The target was a NUDIX hydrolase from Rhodobacterales.

Target sequence: MENGSGAASMSQSGSKIILFHHTSLVTILRDDVPHIKFPNFWDLPGGGIEGDETPPAALVREVEEELGLELNLDHVVWEKTYVKATGLASYFFAAPISYEQMGQIKFGNEGQRWDLMPAERFCTRADAVPHFRSRVAEFFEQLARER

Starting minibinder sequence: SKEAEDMYTVLLFSLIILGPKMEEDGVEKEEIKETIKANGEKIKEFIRENGLDKDPQYEESVDSVVEAFSQ

Predicted structure:
């Protein structure tokens, strides 16, 4: 059975994070297998909200599982909620990540690898999860305006 | 200059957001493509006017955005 914390489930709300360094972000290349949504696509850290978890708690759990990092929620600088047609929600967050933190990443068992990708490349490539492209762009546009 | 680079970043990401927003508002695909293309040309003018064109990555990024909406 597919892990319910992944991006493939339509019956579940989820949390995603833009972990950014300047105008780049941490991305994860999804597994190249036929039974998941968006196989071999670039994705964001995060996943499905389980049980009675809050969206931030799910994010902390997922970031630890996927990247081996302890996410500090006090560093979150942006939040936005996107409601699906089903009424379920996708919770997006953004927080800075340092070179030191990136050096401490211990990539987990889900996905092929991680990469620090320029945001404009993530937002324009055909093999990034489509509905995340404009959401990432919204954050970086706002970040640039506030500088 | 840093100010020019910051404004370029705003303009580029605003262009990326524009297509999906127009689609959500019910704008026809051809009008979206034309608008994205026209705004891309304005960003390229900004790049050239502010001396950013010495680095080809700025115009190449704009072209990539425009191409993404030419499907």
């Amino acid at each position: 059975m597919e892990n319910g914390s992944g991006a493939a489930s339509m019956s579940q709300s989820g949390s995603k994070i833009i972990l950014f360094h300047h105008t780049s972000l941490v991305t994860i290349l999804r597994d190249d297998v036929p039974h998941i949504k968006f196989p071999n696509f670039w994705d964001l850290p995060g996943g499905g909200i389980e049980g009675d978890e809050t969206p931030p708690a799910a994010l902390v759990r997922e970031v630890e599982e996927e990247l081996g990092l302890e996410l500090n929620l006090d560093h979150v600088v942006w939040e936005k909620t996107y409601v699906k047609a089903t009424g379920l929600a996708s919770y997006f967050f953004a927080a800075p990540i340092s070179y030191e933190q990136m050096g401490q990443i211990k990539f987990g068992n889900e996905g092929q690898r991680w990469d620090l990708m320029p945001a404009e490349r993530f937002c324009t490539r055909a093999d990034a999860v489509p509905h995340f492209r404009s959401r990432v762009a919204e954050f970086f546009e706002q970040l640039a305006r506030e500088r | 200059s840093k100010e020019a680079e910051d404004m370029y970043t705003v303009l580029l990401f605003s262009l990326i957001i524009l297509g999906p927003k127009m689609e959500e508002d019910g704008v026809e695909k051809e009008e979206i493509k034309e608008t994205i293309k026209a705004n891309g040309e304005k960003i390229k003018e900004f790049i050239r006017e502010n001396g950013l064109d010495k680095d080809p990555q700025y115009e190449e990024s704009v072209d990539s955005v425009v191409e993404a909406f030419s499907q």

All structures and binding changes described here were predicted by computer, and none was measured experimentally.

## Variant 1: F13W and S14N

The starting design served as the template, the best binder so far. Changing it by F13W and S14N was predicted to weaken binding greatly. In the binder's first helix, F13 had nestled against the target's A119, E120, A137, F140 and E141, while S14 hydrogen-bonded to E141. The variant could not be placed reliably on the target, and either change might have been responsible.

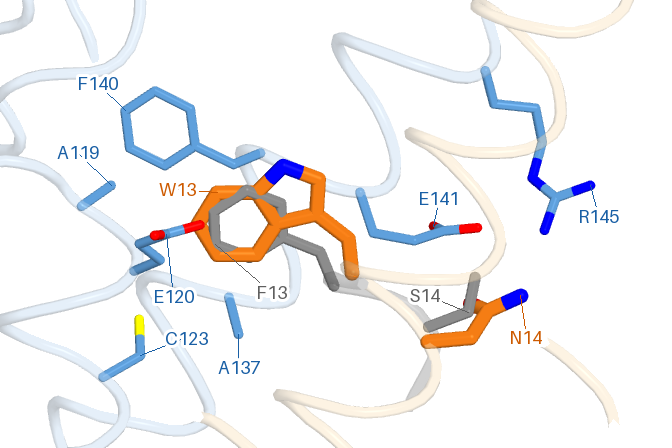
F13W and S14N near target A119, E120, A137, F140 and E141, with old side chains gray, new ones orange and target residues blue. Dashes in these pictures mark polar contacts in a single prediction; the text goes by what most predictions agree on, which may be fewer bonds.

## Variant 2: S61T

With S61T, in the third helix, computed binding went up. Serine had only grazed the target's E120, whereas threonine rested against it. The added methyl group probably reached the nonpolar stem of the glutamate. This variant became the template.

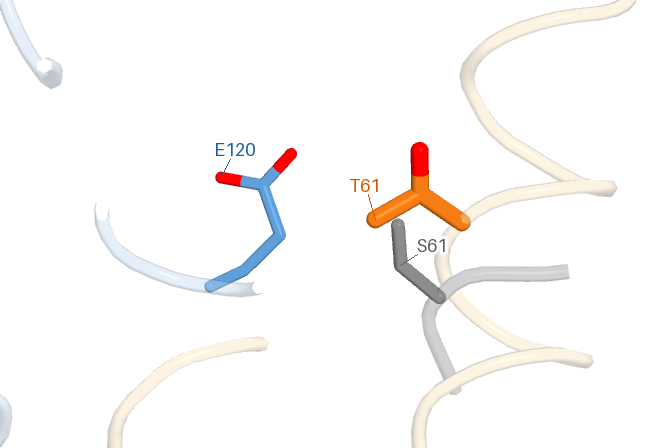
S61T beside target E120.

## Variant 3: A68N

A68N gave a poorer predicted binder. Alanine, in the third helix, had lain against the target's T124, and asparagine hydrogen-bonded to that residue's backbone instead. Binder F13 and P20 gained contacts with target C123 and S134 respectively, but binder I16 lost E120 and T124. The new bond apparently did not repay the disturbed packing.

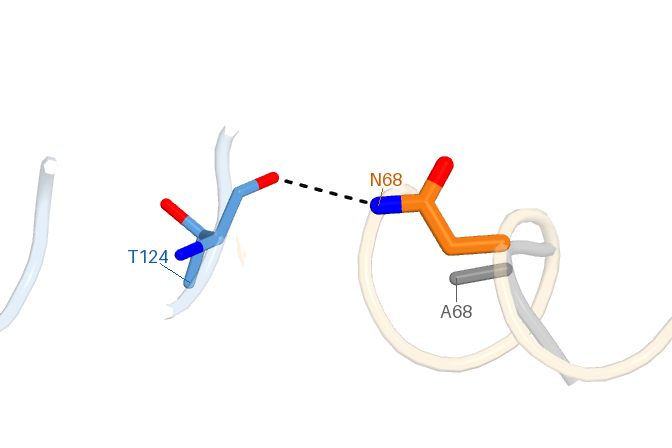
A68N at target T124, with the old binder laid onto the new pose.

## Variant 4: F13D and A68W

Together, F13D and A68W were expected to reduce affinity sharply, and no dependable pose emerged. Aspartate put a negative charge where the ring had lain against the target's E120 and E141, while tryptophan may have crowded target T124. Their effects could not be separated.

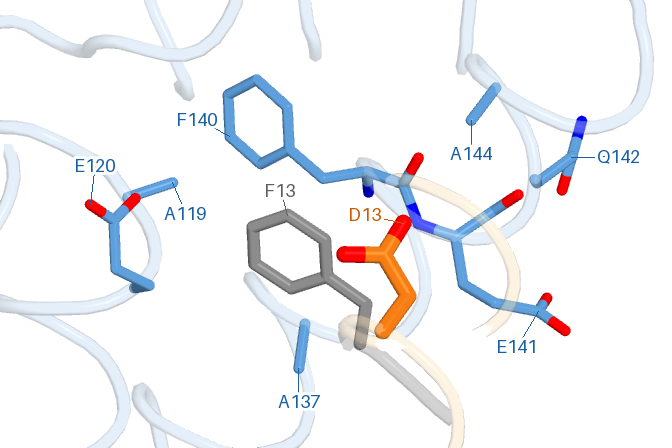
F13D near target E120, F140 and E141, with the variant laid onto the earlier pose.

## Variant 5: D6P

Computed binding went down with D6P. Aspartate, early in the first helix, had leaned on the target's R147, whereas proline only brushed R147 and A144. The change removed a charge complementary to arginine and may also have strained the helix, since proline lacks a backbone amide hydrogen.

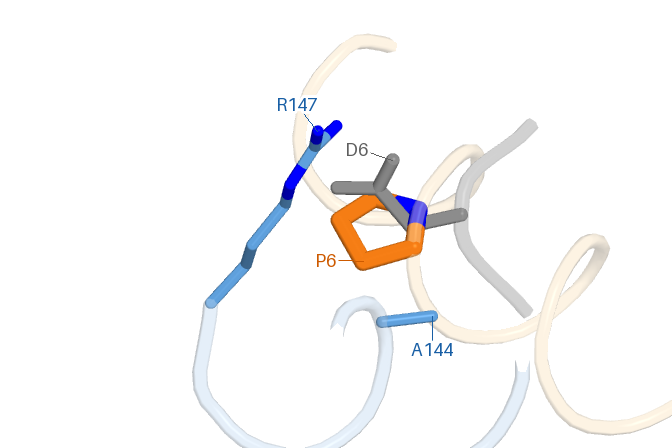
D6P beside target A144 and R147.

## Variant 6: F13L

F13L was predicted to weaken binding severely, leaving the binder's placement uncertain. Leucine is hydrophobic but smaller than phenylalanine and not flat. It probably could not fill the space between the target's A119, A137 and F140, suggesting that shape mattered as well as hydrophobicity.

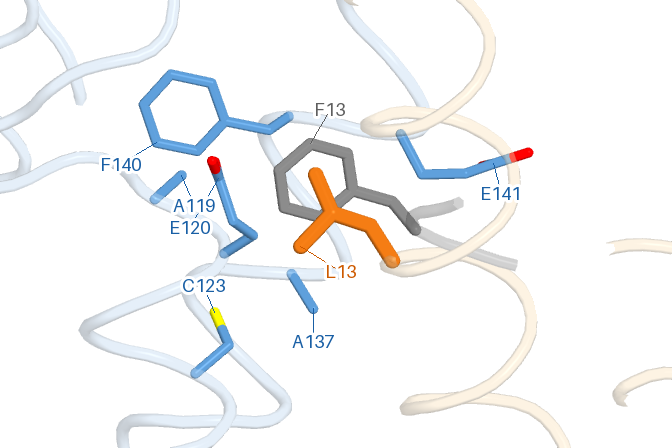
F13L among target A119, E120, A137, F140 and E141.

## Variant 7: L12R

The L12R variant was a much poorer predicted binder. Leucine, in the first helix, had touched the target's E120. Although arginine could in principle pair with glutamate, no credible complex formed. Leucine's nonpolar shape may have supported both this contact and the binder's own fold.

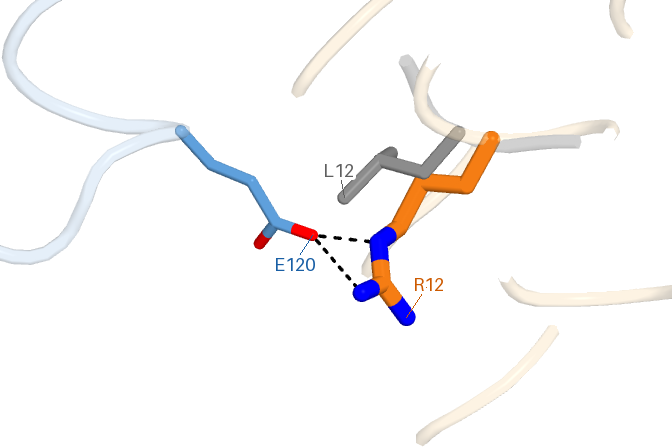
L12R beside target E120.

## Variant 8: V10E and T61Y

Computed binding fell steeply when V10E was combined with T61Y, and the pose became unreliable. Binder V10 had sat against the target's A144 and R145, and T61 against E120. Glutamate might have been repelled by nearby target E141, or tyrosine might have been too bulky.

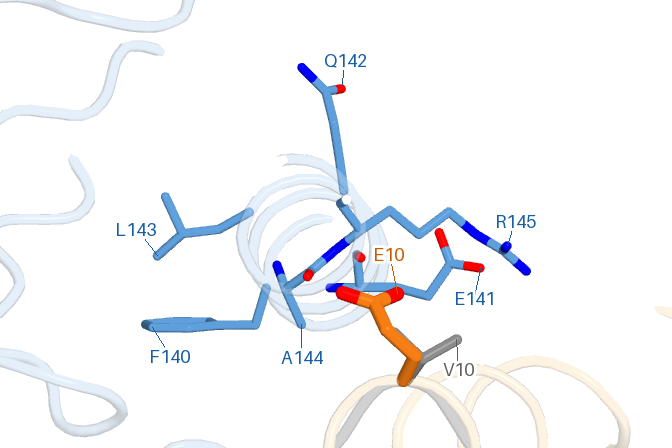
V10E near target E141, A144 and R145, with the variant laid onto the earlier pose.

## Variant 9: K2F and F13N

K2F with F13N was expected to reduce affinity greatly. Binder K2 had scarcely reached the target's R147, whereas F13 had been deeply engaged. With no trustworthy pose to inspect, exchanging that ring for a small polar amide seemed the likelier cause.

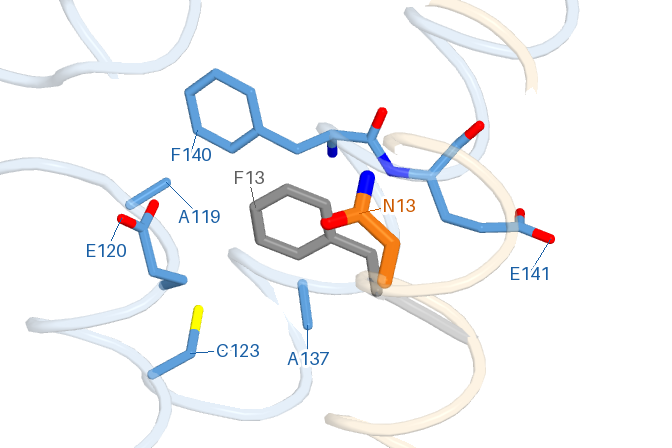
F13N near target A119, A137 and F140, with the variant laid onto the earlier pose.

## Variant 10: V10E and V65Y

Pairing V10E with V65Y produced a far poorer predicted binder that found no settled position. The valines had met the target at A144 and R145 (from position 10) and at T124 (from position 65). Both variants containing V10E fared badly, but each also introduced a large tyrosine, so the glutamate was not isolated as the cause.

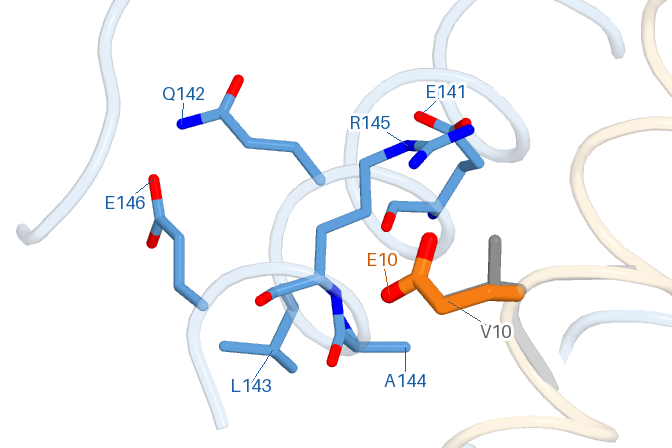
V10E near target A144 and R145, with the variant laid onto the earlier pose.

## Variant 11: D6H and L12Q

D6H and L12Q together were predicted to weaken binding substantially, with no convincing pose. Histidine removed the negative charge beside the target's R147, and glutamine made the side chain beside target E120 polar. Earlier single changes had shown both positions to be sensitive, so both may have contributed.

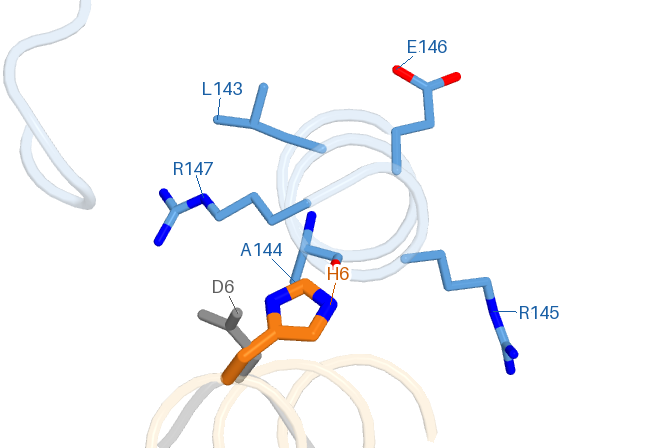
D6H near target A144 and R147, with the variant laid onto the earlier pose.

## Variant 12: F13W

With F13W alone, computed binding dropped sharply. The binder again lacked a reliable placement, so this change was enough to account for variant 1. Tryptophan is aromatic, but its double ring was probably too large for the site by the target's A137 and F140.

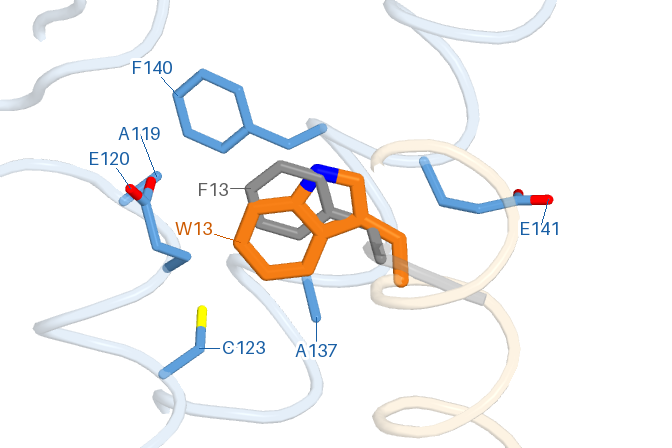
F13W among target A119, C123, A137 and F140.

## Variant 13: F13Y and I16A

A large loss of affinity was expected from F13Y with I16A, and the complex was poorly defined. Tyrosine added a hydroxyl to a ring that seemed closely fitted. Alanine removed most of the side chain with which binder I16 had covered the target's E120, C123, T124 and A137. Either could explain the result.

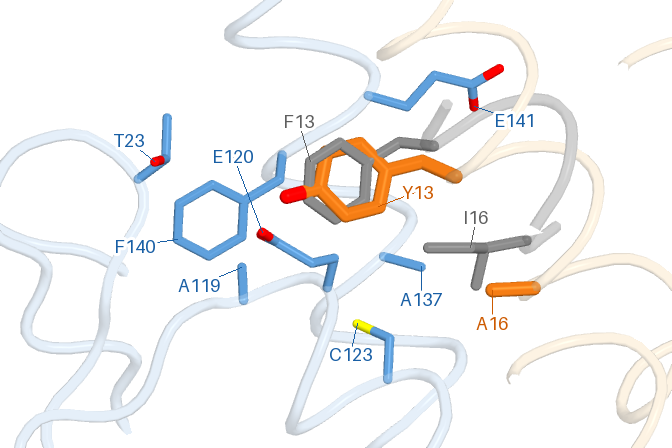
F13Y and I16A near target E120, C123, A137 and F140.

## Variant 14: I16L and I17T

I16L with I17T made a poorer predicted binder. L16 kept contact with the target's E120 and C123 but lost T124 and A137. T17 still touched target A137 and E138, and replaced isoleucine's packing on E141 with a hydrogen bond. Binder S14 also gained a hydrogen bond to target R145, and P20 reached S134. These gains apparently did not offset the lost nonpolar contact.

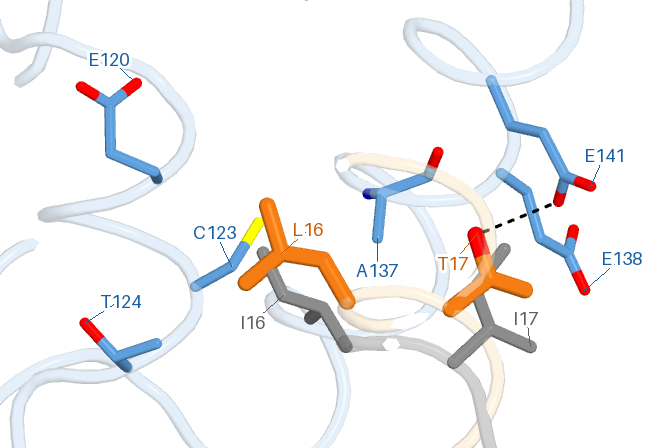
I16L and I17T near target E120, C123, T124, A137, E138 and E141.

## Variant 15: L12I and A68N

Computed binding went far down with L12I and A68N. I12 had no lasting target contact, whereas leucine had reached E120. N68 again bonded to the backbone of target T124, while binder V65 lost that residue and P20 gained S134. The decline exceeded that of A68N alone, suggesting that even leucine's isomer fitted position 12 poorly.

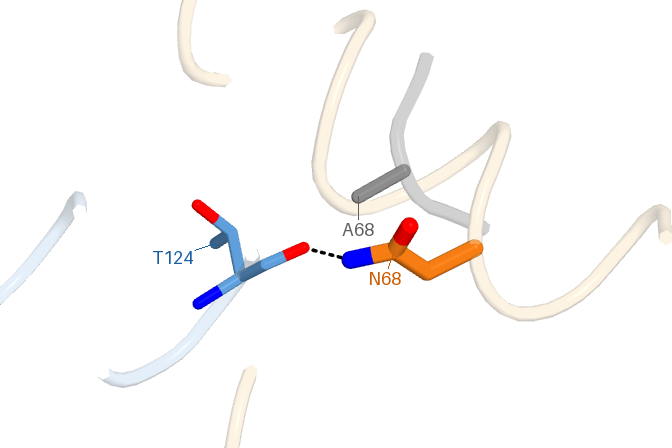
A68N at target T124.

## Variant 16: K2N and I16D

The combination of K2N and I16D was predicted to weaken binding drastically and yielded no reliable pose. Binder K2 had been marginal to the interface, near the target's R147. Aspartate at position 16 was more suspect, because it put a negative charge on a largely nonpolar patch beside target E120.

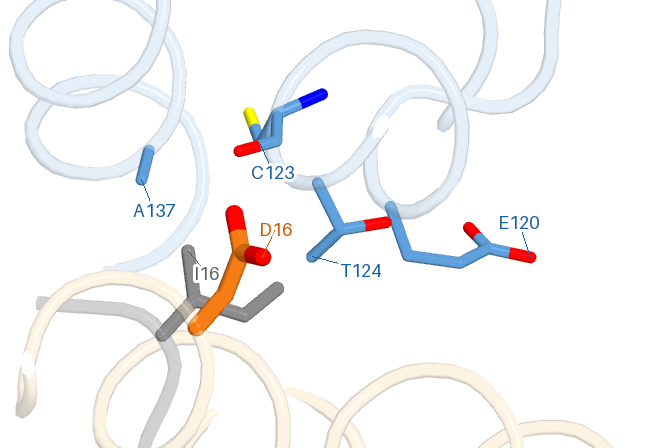
I16D near target E120, C123, T124 and A137, with the variant laid onto the earlier pose.

## Variant 17: P20L and I47V

P20L with I47V was expected to enhance affinity greatly. In the template, P20 had made no consistent target contact, but L20 lay against the target's R133 and S134. Position 47, in the second helix, had no stable target contact before or after. Binder V10 gained target E141 and V65 gained E120, while I16 lost C123 and A137.

Leucine plausibly extended the interface and regularized the first helix, although neither change was tested alone. Both were carried into the new template.

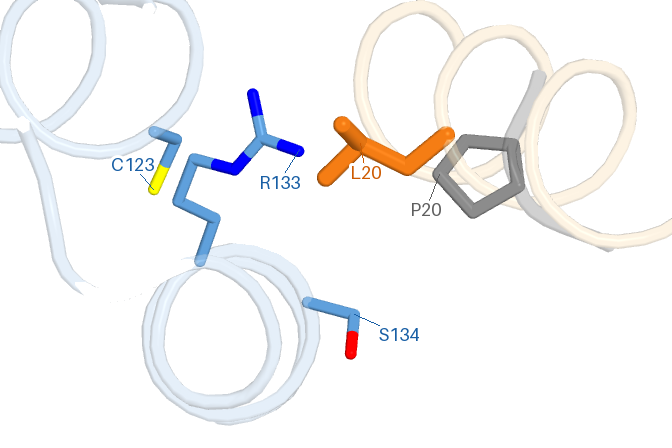
P20L near target C123, R133 and S134.

## Variant 18: E23K

E23K was predicted to weaken binding. Glutamate, in the first helix, had just reached the target's R133, whereas lysine made no persistent contact. Reversing the charge probably turned a mild attraction into repulsion.

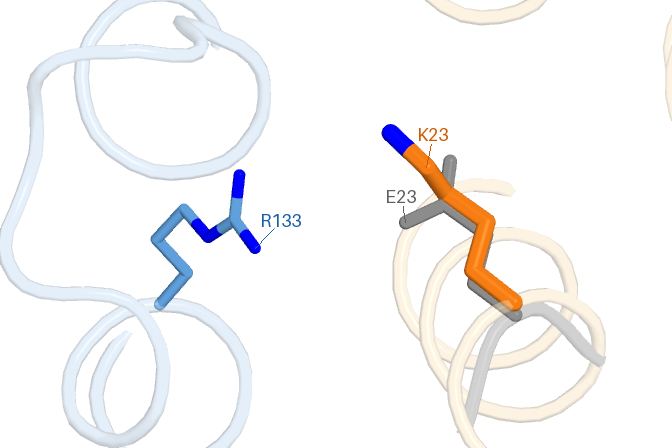
E23K near target R133.

## Variant 19: I16F

I16F gave a much poorer predicted binder. Isoleucine had contacted the target's E120 and T124. Phenylalanine kept T124 and reached C123 and R133, but left E120. Binder I17 also lost target E141, and V65 lost E120, suggesting that the larger ring displaced neighboring packing.

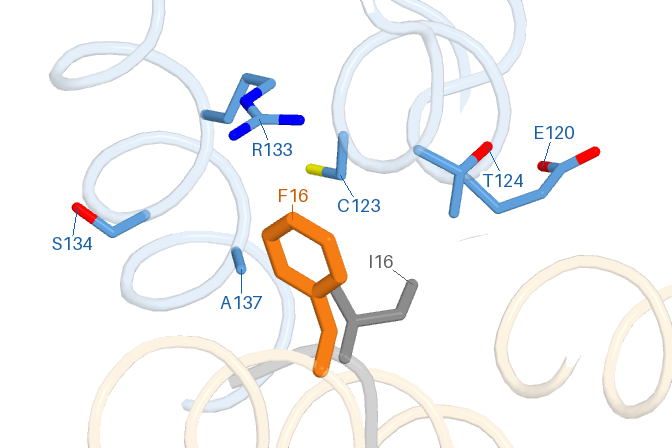
I16F among target E120, C123, T124 and R133.

## What the target favored

The best design was variant 17, carrying S61T, P20L and I47V. It was a far better predicted binder than the starting design, with a confidently modelled interface.

Final sequence: SKEAEDMYTVLLFSLIILGLKMEEDGVEKEEIKETIKANGEKIKEFVRENGLDKDPQYEETVDSVVEAFSQ

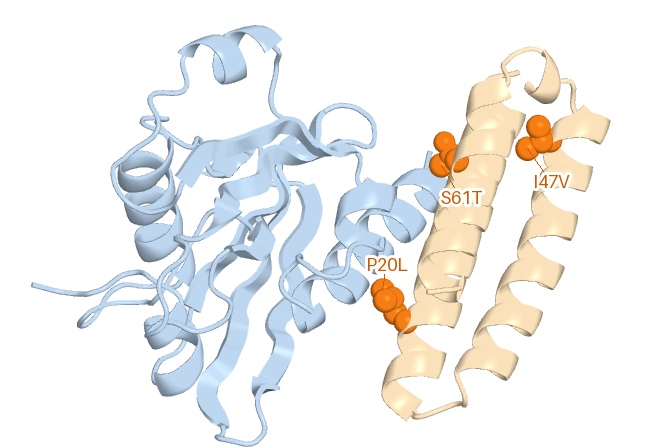
The final complex, with the target pale blue, the binder pale orange and side chains that differ from the start as orange spheres.

The predictions favored closely fitted nonpolar side chains along the binder's first helix. Position 13 needed phenylalanine against the target's A119, E120, A137, F140 and E141. Around it, the binder placed T9 on target A144, V10 on E141, A144 and R145, I16 on E120 and T124, I17 on A137 and E141, and L20 on R133 and S134. Leucine was also preferred at position 12, although it had no direct contact in the final complex.

In the third helix, the predictions favored compact T61 and V65 against the target's E120, with V65, A68 and F69 covering target T124. At the edges, acidic binder residues D6 and E23 suited target R147 and R133 respectively.

The changes to avoid were replacing F13 or L12, enlarging I16, introducing proline at position 6 and placing a positive charge near target R133. Variants that traded nonpolar packing for hydrogen bonds, or added charge within the packed face, were also poorer predicted binders, though most of them carried a second change.